# Interface edits in an antibody Fv against a Daphnia C1q domain-containing protein

The target is a C1q domain-containing protein from Daphnia, and the sequence used may represent a single domain of it.

Target sequence: MIGTVDVKSTPTYFYAQMTSSYSTVNTAVPFGSAKVNVGNAFTPSTGIFVAPTQGRYYFAYSGISGSTGALRVDLQLKAGTANWALVGEANSNGGFQTCALHSTLDLLKGDQVRLYLTSGTIYENTQYLYTNYVGWLMEDTDLTV

The site consists mostly of loops, with a short stretch of strand, and mixes aromatic side chains with small polar residues and glycines. The binder is an antibody Fv.

Starting design: VH: QVQLQESGPGLVAPSQSLSITCTVSGFSLTDYAVNWVRQPPGKGLEWLGMIANGGKTFYNSALKSRLSISKDNSKSQVFLKMNSLHTDDTARYYCARLYEEYFDYWGQGTTLTVSS VL: DIVLTQSPASLSASVGETVTITCRASGNINNSLAWYQQKQGKSPQLLVYSANNLADGVPSRFSGSGSGTQYSLKINSLQPEDFGSYYCQHFDPRATTFGGGTKLEIK

A model of the two together, with the target as the first chain:
């Protein structure tokens, strides 16, 4: 009889914050640092997460808009060699309003995830650390042998 | 042309309330936040608060209990109200437009004297 | 909240001189700093934003510099119209602060 085994993979999780406002629309959102980067799957300077194993991952972003313009921050997925595709969007009006998104993604090894600024400004001045981005492996789903 | 113009009562007795109006032109209050700043005679600048384009208000914590900022977008007016005035509130009061994180346009200011 | 300490509080200089005004922040503000000029009896006017960018119409004899907690405004070859007061400012929607000011007087 072949049973299933609950095997914990190497831990994979990150927590990133910004050091200043970011306003370069139609670009991937970079981060100044990662407070936590277990498994080193996240590259702060590019803002790109690369899944080290097949599994179910959780991603969350929150921040505030700048003084003007609607803030739109997309979560995007690059599956294998495919182009970047929209997963979901965090959206708010200007005027320092909350902008947030959360997502669960089933990823293959090597799939890439990023935040992408399509509109507005992510406001940040490091005094209150408004911008927070996290991701982690919830469950390793590679059960084949 | 972007302009801001303050108007107020000029002279007010202690313990009374202040109401100053900032009338703006050349931009929409739905697009820009407006800040209030005061300057006592011969002294520096003190930030009082802000009303963001969506209507959210922010106040100097030392003065918060006495301040109220509101606006009427259709009239292009921002209002500063301050209760329980004392002589230390004597100052020139300015409104200023916020662009990103700096004040790019200022009104001429209006003087308030708090005196019996 | 950030406290800005501006120095000197007053400064006397002659036309043609070069002066430097400093602004120290109580914590890292990562170039989120503006400079304003206020001539006698007038409202403040923006000179420098984001620590080192000149606002439109500001003469190139003005320059801003600094990082972290230490910032400076430099005025090369002072002109008669440069006399007045100068303020540094850090913006945050929760708590905007100004430096104490520097009064620049003709010698």
């Amino acid at each position: 009889m072949i049973g299933t085994v609950d095997v914990k993979s190497t831990p994979t999780y990150f927590y990133a914050q910004m050091t200043s406002s970011y306003s370069t629309v139609n670009t991937a959102v970079p981060f100044g640092s990662a407070k936590v980067n277990v498994g080193n799957a996240f590259t702060p300077s590019t803002g790109i997460f690369v899944a080290p194993t097949q599994g179910r991952y959780y991603f969350a972003y929150s921040g505030i808009s700048g003084s003007t313009g609607a803030l739109r921050v997309d979560l995007q997925l690059k599956a294998g060699t495919a182009n970047w595709a929209l997963v979901g969007e965090a959206n708010s009006n200007g005027g320092f309003q909350t902008c947030a998104l959360h997502s669960t993604l089933d990823l293959l090894k090597g799939d890439q995830v990023r935040l992408y600024l399509t509109s507005g400004t992510i406001y940040e001045n490091t005094q209150y650390l408004y911008t927070n981005y996290v991701g982690w492996l919830m469950e390793d789903t590679d059960l084949t042998v | 042309q972007v302009q801001l113009q303050e108007s107020g009562p000029g002279l007010v007795a202690p313990s009374q309330s202040l109401s100053i109006t900032c009338t703006v032109s050349g931009f929409s209050l739905t697009d820009y936040a407006v800040n209030w700043v005061r300057q006592p005679p011969g002294k520096g600048l003190e930030w009082l608060g802000m009303i963001a384009n969506g209507g959210k208000t922010f106040y100097n914590s030392a003065l918060k209990s006495r301040l109220s900022i509101s606006k009427d977008n259709s009239k292009s007016q921002v209002f500063l109200k301050m209760n329980s005035l004392h002589t230390d509130d004597t100052a020139r009061y300015y409104c200023a437009r916020l662009y990103e994180e700096y004040f790019d346009y200022w009104g001429q200011g209006t003087t308030l004297t708090v005196s019996s | 909240d950030i406290v800005l300490t501006q120095s000197p509080a007053s400064l006397s200089a002659s036309v043609g001189e070069t002066v430097t005004i400093t602004c120290r922040a109580s914590g890292n503000i990562n170039n989120s700093l503006a400079w304003y000029q206020q001539k006698q009896g007038k409202s403040p006017q923006l000179l420098v934003y984001s620590a080192n960018n000149l606002a439109d119409g500001v003469p190139s004899r003005f320059s801003g510099s600094g990082s972290g907690t230490q910032y400076s405004l430099k005025i090369n070859s002072l002109q008669p119209e440069d006399f007045g007061s100068y303020y540094c400012q850090h913006f945050d929607p929760r708590a905007t602060t100004f430096g104490g000011g520097t009064k620049l007087e003709i010698k």

Binder residues carry the prefix H: (heavy chain) or L: (light chain), target residues have no prefix, and numbering is sequential along each chain. All structures and binding outcomes are computational estimates, and none has been measured. Each mutant is made from and compared with the parent, the best design up to that point.

## CDR-L3 and the heavy-chain loops near Ser67

The first mutant changes L:arginine 94 to phenylalanine. In the parent, this CDR-L3 arginine lies against Tyr128 and Tyr130. The predicted effect is neutral, and the edit is not kept. The new ring rests on Tyr130 alone, while H:Glu101 gains a hydrogen bond to Tyr123 and the L:Phe91 backbone loses its own. A positive charge therefore seems unnecessary here.

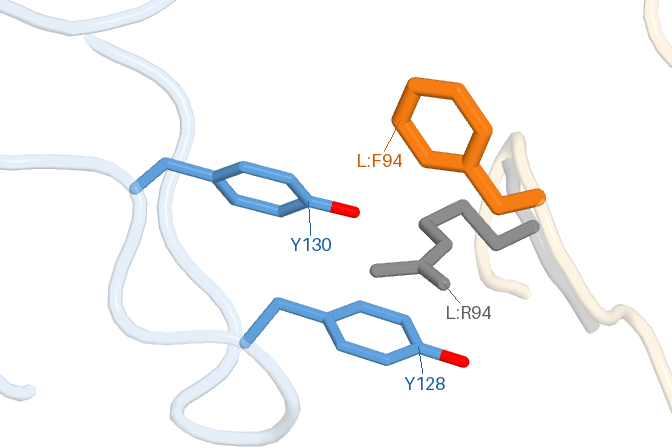
L:arginine 94 to phenylalanine beside Tyr128 and Tyr130, with the old side chain gray, the new one orange and target residues blue. Each close-up shows one of several predicted models, with close polar atoms joined by dashes; a bond that most other predictions lack is treated as absent in the text.

The next mutant combines H:tyrosine 99 to lysine, H:glutamate 100 to serine, H:tyrosine 102 to histidine and L:asparagine 52 to serine. In CDR-H3, H:Tyr99 grazes Ser67 and the H:Glu100 backbone hydrogen-bonds to it; the other two residues make no lasting contact. Affinity is expected to stay about the same, and the parent stands. H:Ser100 preserves the bond, plausibly because it uses the main chain, and the other new residues do not engage the target.

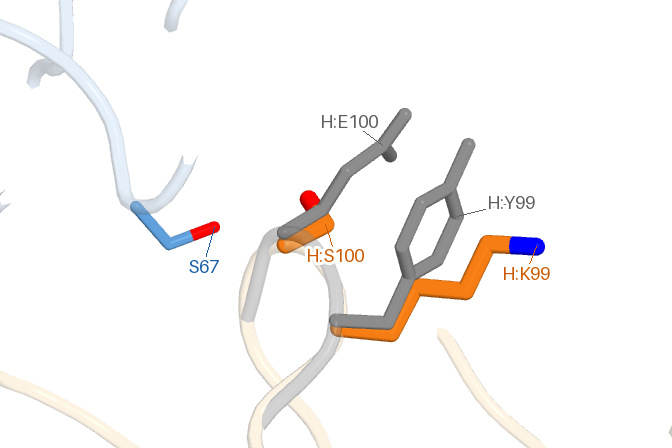
H:glutamate 100 to serine and H:tyrosine 99 to lysine near Ser67.

Another combination changes H:leucine 98 to tryptophan, H:tyrosine 99 to serine, L:aspartate 92 to tryptophan and L:proline 93 to tryptophan. H:Leu98 sits against Ser67 and Phe96, H:Tyr99 skims Ser67, and L:Pro93 meets Phe96 and Tyr123. L:Asp92 hydrogen-bonds to Asn125 and Tyr130 and contacts Tyr128. The mutant scores far below the parent and is discarded. It cannot be placed reliably on the target. Three bulky indoles may overcrowd a closely fitted surface, although no single edit can be blamed.

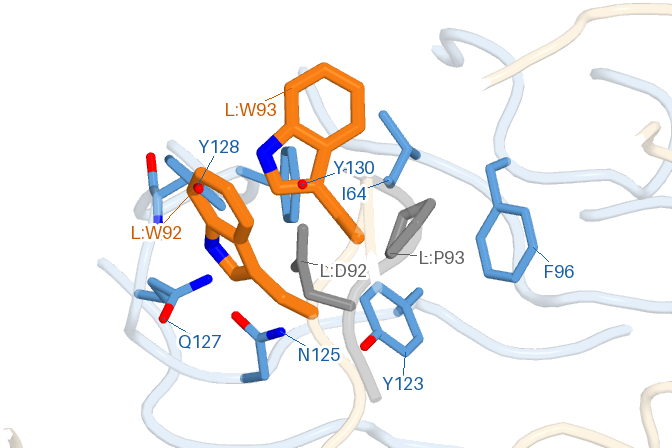
L:aspartate 92 to tryptophan and L:proline 93 to tryptophan, overlaid on the parent's pose near Phe96, Tyr123, Asn125, Tyr128 and Tyr130.

In CDR-H1, H:aspartate 31 to glycine removes a side chain from a residue that only brushes Ser67 and Thr68. The edit is predicted to be harmless but is not adopted. Glycine stays in marginal contact with both residues and with Gly69, and H:Phe58 settles against Phe96. The aspartate probably contributes little at this rim.

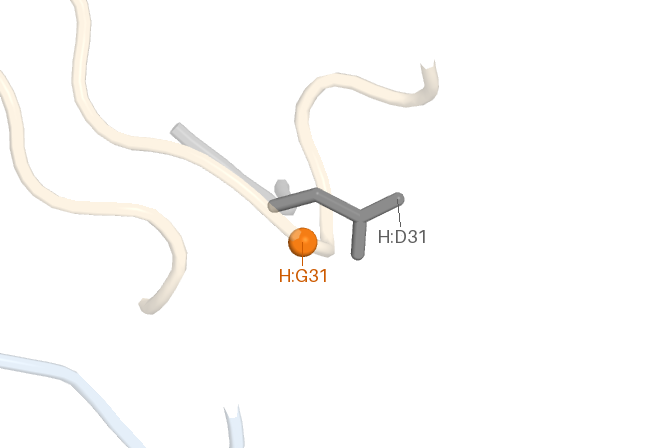
H:aspartate 31 to glycine, with no target residue near enough to be drawn.

## CDR-L1, CDR-H2 and neighboring loops

The edit L:serine 32 to asparagine lengthens a CDR-L1 residue that has no stable contact with the target. It is expected to enhance affinity, and this mutant becomes the parent. L:Asn32 just reaches Tyr123 and Asn125. Elsewhere, H:Glu101 gains a hydrogen bond to Ser21, the L:Asn28 backbone bonds to Gln127 and L:Asn30 meets Thr126, while L:Asp1 loses its bond to Tyr128. Because the direct contact is so light, the benefit may come from better seating of the surrounding loops.

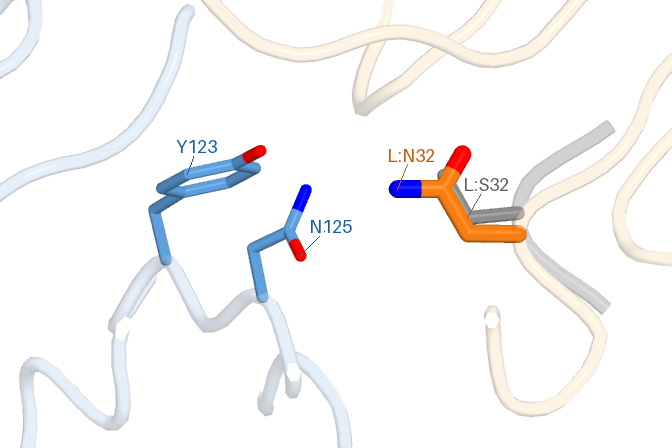
L:serine 32 to asparagine beside Tyr123 and Asn125.

In CDR-H2, H:glycine 54 to glutamine adds a side chain where the parent only grazes Gly94. This mutant scores level with the parent and is set aside. Glutamine hydrogen-bonds to the Gly94 backbone and lies against Gln97, but L:Asn30 loses its packing with Thr126. The gains and the loss may offset each other.

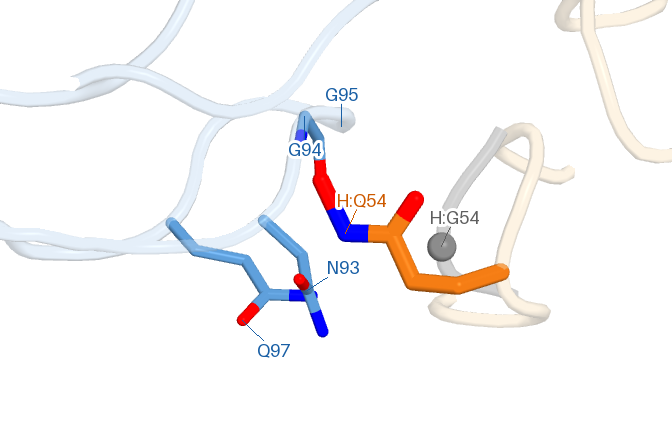
H:glycine 54 to glutamine with Asn93, Gly94, Gly95 and Gln97.

A broader mutant carries H:glycine 54 to lysine, H:tyrosine 99 to glutamate, L:asparagine 28 to phenylalanine and L:proline 93 to asparagine. The old heavy-chain residues lightly touch Gly94 and Ser67, respectively. The L:Asn28 backbone bonds to Thr126 and Gln127, and L:Pro93 rests against Phe96 and Tyr123. The predicted effect is strongly negative, so the parent is retained. No dependable binding arrangement emerges. Putting a flexible polar residue in place of a rigid proline beside aromatic rings is one plausible cause, but the edits are not separated.

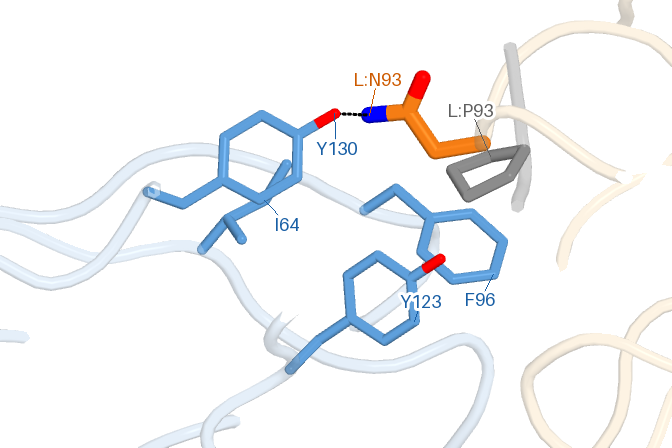
L:proline 93 to asparagine among Ile64, Phe96, Tyr123 and Tyr130.

H:glycine 54 to alanine adds just a methyl group at the faint contact with Gly94. Predicted affinity is essentially unchanged, and glycine stays. Alanine skims Asn93, Gly94 and Gln97, while L:Asn30 again loses its packing with Thr126. There appears to be room for a side chain, but little for a methyl to grip.

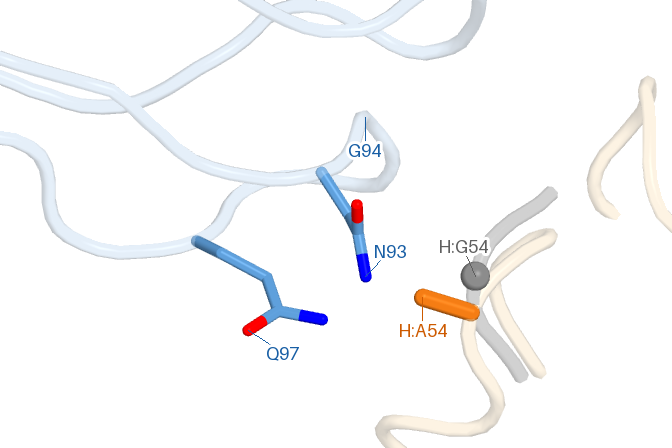
H:glycine 54 to alanine near Asn93, Gly94 and Gln97.

L:asparagine 30 to aspartate introduces a charge into CDR-L1. The asparagine hydrogen-bonds to both the backbone and side chain of Thr19 and lies against Thr19 and Thr126. The predicted effect is negligible, and the edit is not carried forward. Aspartate keeps everything but the backbone bond, consistent with losing the amide donor. Its similar shape probably preserves the fit.

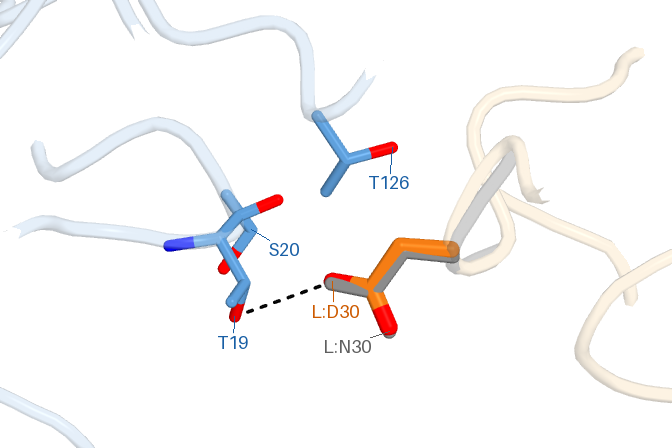
L:asparagine 30 to aspartate beside Thr19, Ser20 and Thr126.

## The heavy-chain face

H:tyrosine 99 to histidine places a smaller ring at a CDR-H3 position in glancing contact with Ser67. The mutant scores about the same as the parent, which remains in place. Histidine makes no persistent contact, suggesting that the tyrosine's touch is dispensable.

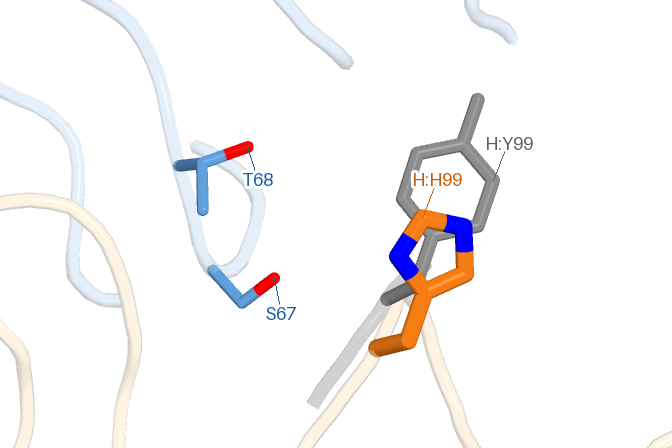
H:tyrosine 99 to histidine near Ser67 and Thr68.

The following mutant joins H:alanine 33 to glycine, H:glycine 54 to glutamine, H:glutamate 100 to serine and L:asparagine 52 to serine. H:Ala33 brushes Ser67, H:Gly54 brushes Gly94, the H:Glu100 backbone bonds to Ser67, and L:Asn52 has no regular target partner. The set is predicted to be helpful, and all four edits pass into the new parent.

H:Gln54 now lies along Asn93 and Gln97, and H:Ser100 keeps the backbone bond. H:Gly33 and L:Ser52 do not engage the target, and L:Asn30 loses its packing with Thr126. The added glutamine surface may contribute, yet that edit alone is neutral, and both serines appear in an earlier neutral mutant. H:Gly33 is not tested alone, so the gain can be assigned only to the combination.

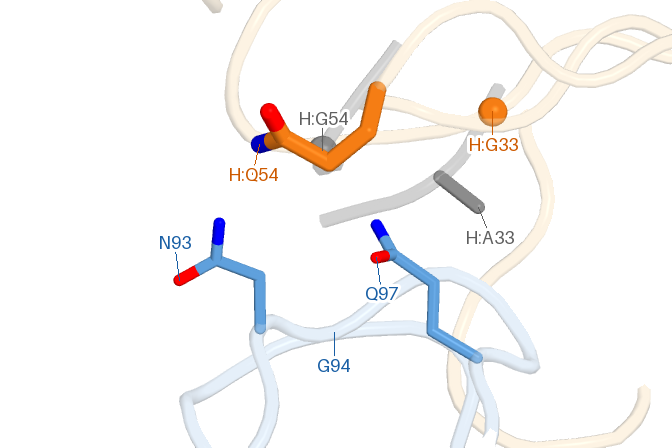
H:glycine 54 to glutamine and H:alanine 33 to glycine, with Asn93, Gly94 and Gln97.

H:phenylalanine 58 to proline replaces a CDR-H2 ring that just reaches Phe96. This edit is expected to reduce affinity and is dropped. Proline has no lasting target contact, and the L:Phe91 backbone loses a hydrogen bond to Asn125. Since the original contact is slight, the cost may reflect a distorted backbone or weaker support for neighboring loops.

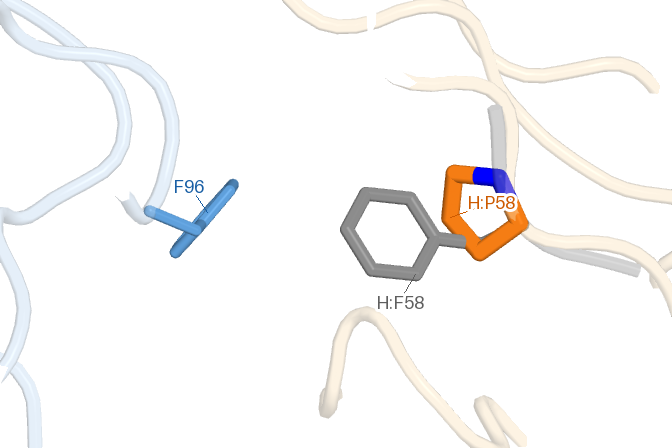
H:phenylalanine 58 to proline beside Phe96.

H:tyrosine 32 to phenylalanine removes the hydroxyl from a CDR-H1 ring resting on Thr68. No appreciable change in affinity is expected, and tyrosine is retained. Phenylalanine makes the same contact, so the ring apparently suffices.

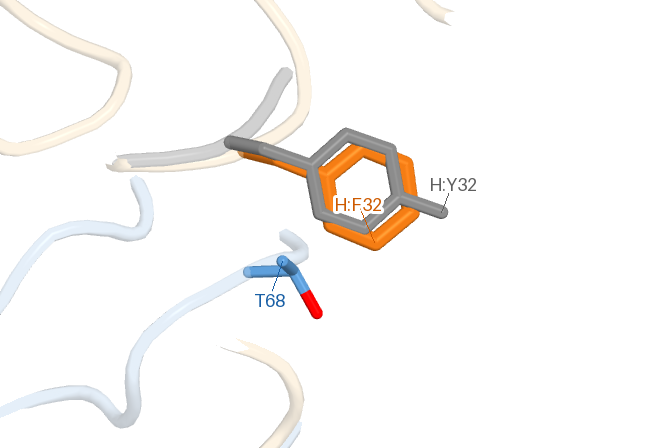
H:tyrosine 32 to phenylalanine against Thr68.

## The aromatic patch and its flanks

The next edits are H:glutamine 54 to alanine, H:serine 100 to glutamate, L:asparagine 32 to aspartate and L:arginine 94 to proline. H:Gln54 contacts Asn93 and Gln97, and the H:Ser100 backbone bonds to Ser67. L:Asn32 grazes Tyr123 and Asn125, while L:Arg94 lies against Tyr128 and Tyr130. Together the edits are predicted to be very harmful, and none is kept. The modelled complex is too uncertain to assign contacts. Both new heavy-chain residues are tolerated in earlier designs, which casts suspicion on the light chain: proline may bend CDR-L3, or the added carboxylate may repel L:Asp92.

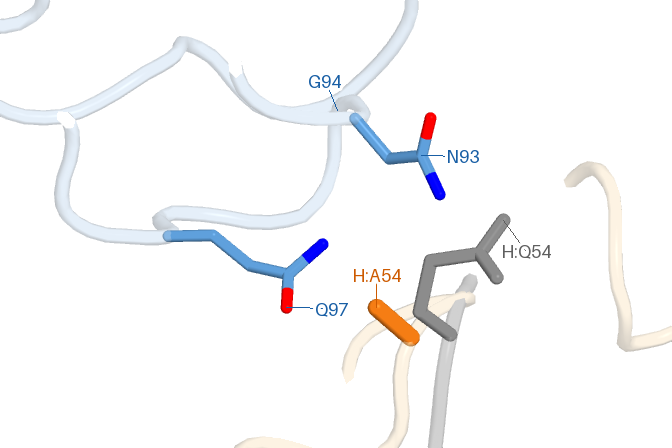
H:glutamine 54 to alanine near Asn93, Gly94 and Gln97.

L:aspartate 92 to alanine shortens a CDR-L3 residue that, in this parent, hydrogen-bonds to Tyr123, Asn125 and Tyr130 and fits against Tyr123, Asn125 and Tyr128. The edit is expected to reduce affinity sharply and is rejected. Alanine retains only the Tyr128 contact. The L:Phe91 backbone loses its bond to Tyr123, L:Arg94 leaves Tyr128, and H:Glu101 switches its hydrogen bond from Ser21 to Tyr123. The carboxylate, a good acceptor for hydroxyl and amide donors, probably organizes this whole region.

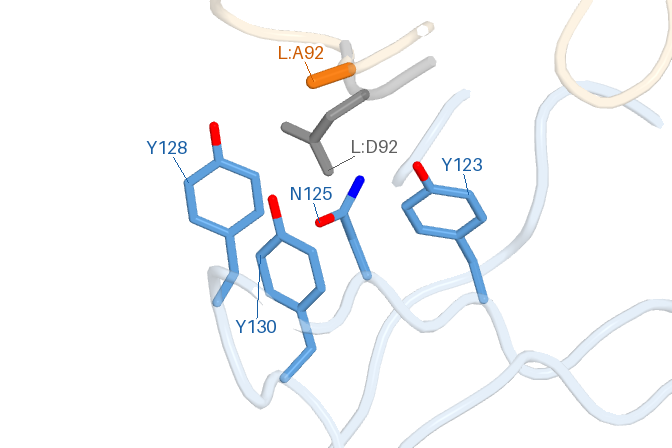
L:aspartate 92 to alanine among Tyr123, Asn125, Tyr128 and Tyr130.

A further mutant has H:alanine 52 to glycine, H:asparagine 53 to serine, L:phenylalanine 91 to leucine and L:arginine 94 to glutamate. H:Ala52 sits on Gly95, and H:Asn53 bonds to the Ser67 and Gly95 backbones. L:Phe91 meets Phe96 and Tyr123 while its backbone bonds to Tyr123 and Asn125, and L:Arg94 contacts Tyr128 and Tyr130. This mutant scores far below the parent and is not pursued. Its position on the target is unresolved. Weakening the CDR-H2 contacts and the aromatic packing at once may be responsible, but the individual shares are unknown.

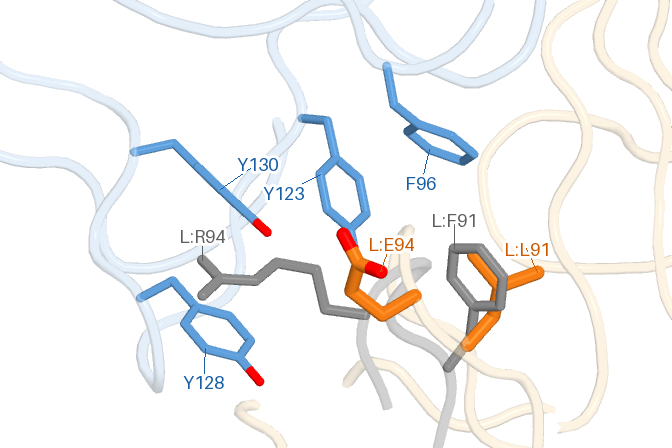
L:phenylalanine 91 to leucine and L:arginine 94 to glutamate, with Phe96, Tyr123, Tyr128 and Tyr130.

Another set comprises H:serine 100 to aspartate, L:asparagine 30 to aspartate, L:phenylalanine 91 to methionine and L:alanine 95 to glycine. The H:Ser100 backbone bonds to Ser67, L:Asn30 bonds to and rests on Thr19, L:Phe91 engages Phe96, Tyr123 and Asn125, and L:Ala95 skims Tyr128. The predicted effect is again strongly negative, leaving the parent unchanged. No trustworthy contacts can be read from the model. L:Asp30 alone is neutral in an earlier parent, so loss of the L:Phe91 ring or a looser CDR-L3 is a likelier cause, though neither is isolated.

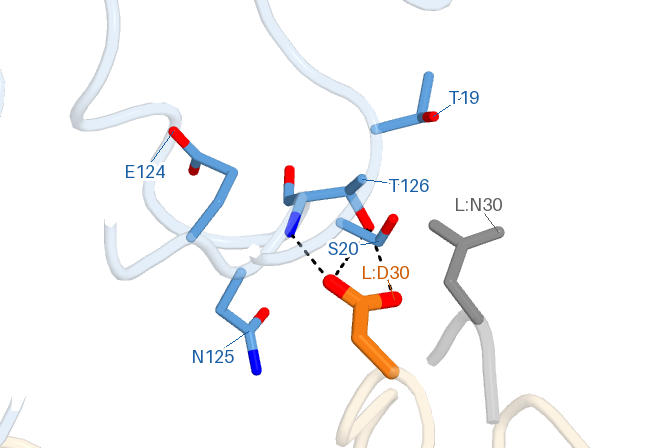
L:asparagine 30 to aspartate near Thr19, Ser20, Glu124, Asn125 and Thr126.

## The whole interface

The best design carries L:serine 32 to asparagine together with H:alanine 33 to glycine, H:glycine 54 to glutamine, H:glutamate 100 to serine and L:asparagine 52 to serine. It scores far above the starting design, and its interface is predicted with moderate confidence.

Final design: VH: QVQLQESGPGLVAPSQSLSITCTVSGFSLTDYGVNWVRQPPGKGLEWLGMIANQGKTFYNSALKSRLSISKDNSKSQVFLKMNSLHTDDTARYYCARLYSEYFDYWGQGTTLTVSS VL: DIVLTQSPASLSASVGETVTITCRASGNINNNLAWYQQKQGKSPQLLVYSASNLADGVPSRFSGSGSGTQYSLKINSLQPEDFGSYYCQHFDPRATTFGGGTKLEIK

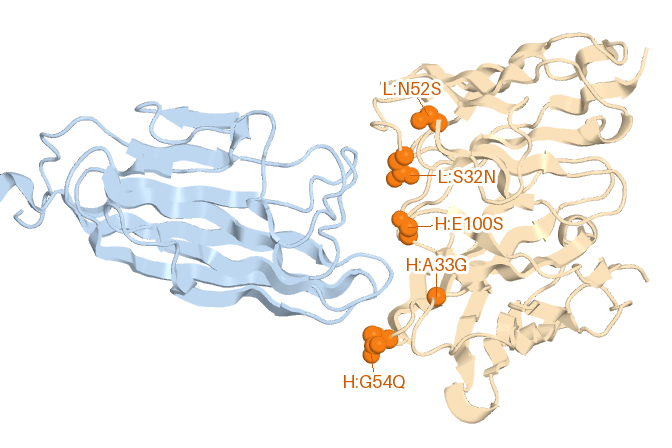
The final complex, with the target pale blue, the binder pale orange and side chains that differ from the start shown as orange spheres.

The predictions favor a binder that fits CDR-L3 against Phe96, Tyr123, Asn125, Tyr128 and Tyr130. The clearest preference is for a short hydrogen-bond acceptor, as supplied by L:Asp92. Aromatic L:Phe91 and compact L:Pro93 provide the adjacent packing, although they are edited only in combinations. Position L:94 accepts arginine or phenylalanine, and L:32 favors asparagine over serine.

On the heavy chain, the favored model has hydrophobic H:Met50 and H:Leu98 against Phe96, a ring at H:32 against Thr68, and small H:Ala52 beside the hydrogen-bonding amide of H:Asn53. H:Glu101 links Ser21 and Tyr123, while H:Gln54 is favored only alongside its accompanying edits. Positions H:31, H:99, H:100 and L:30 tolerate some variation.

The predictions argue against removing the L:Asp92 carboxylate, placing proline at H:58, and combining edits that alter the size, charge or rigidity of CDR-L3 with changes elsewhere.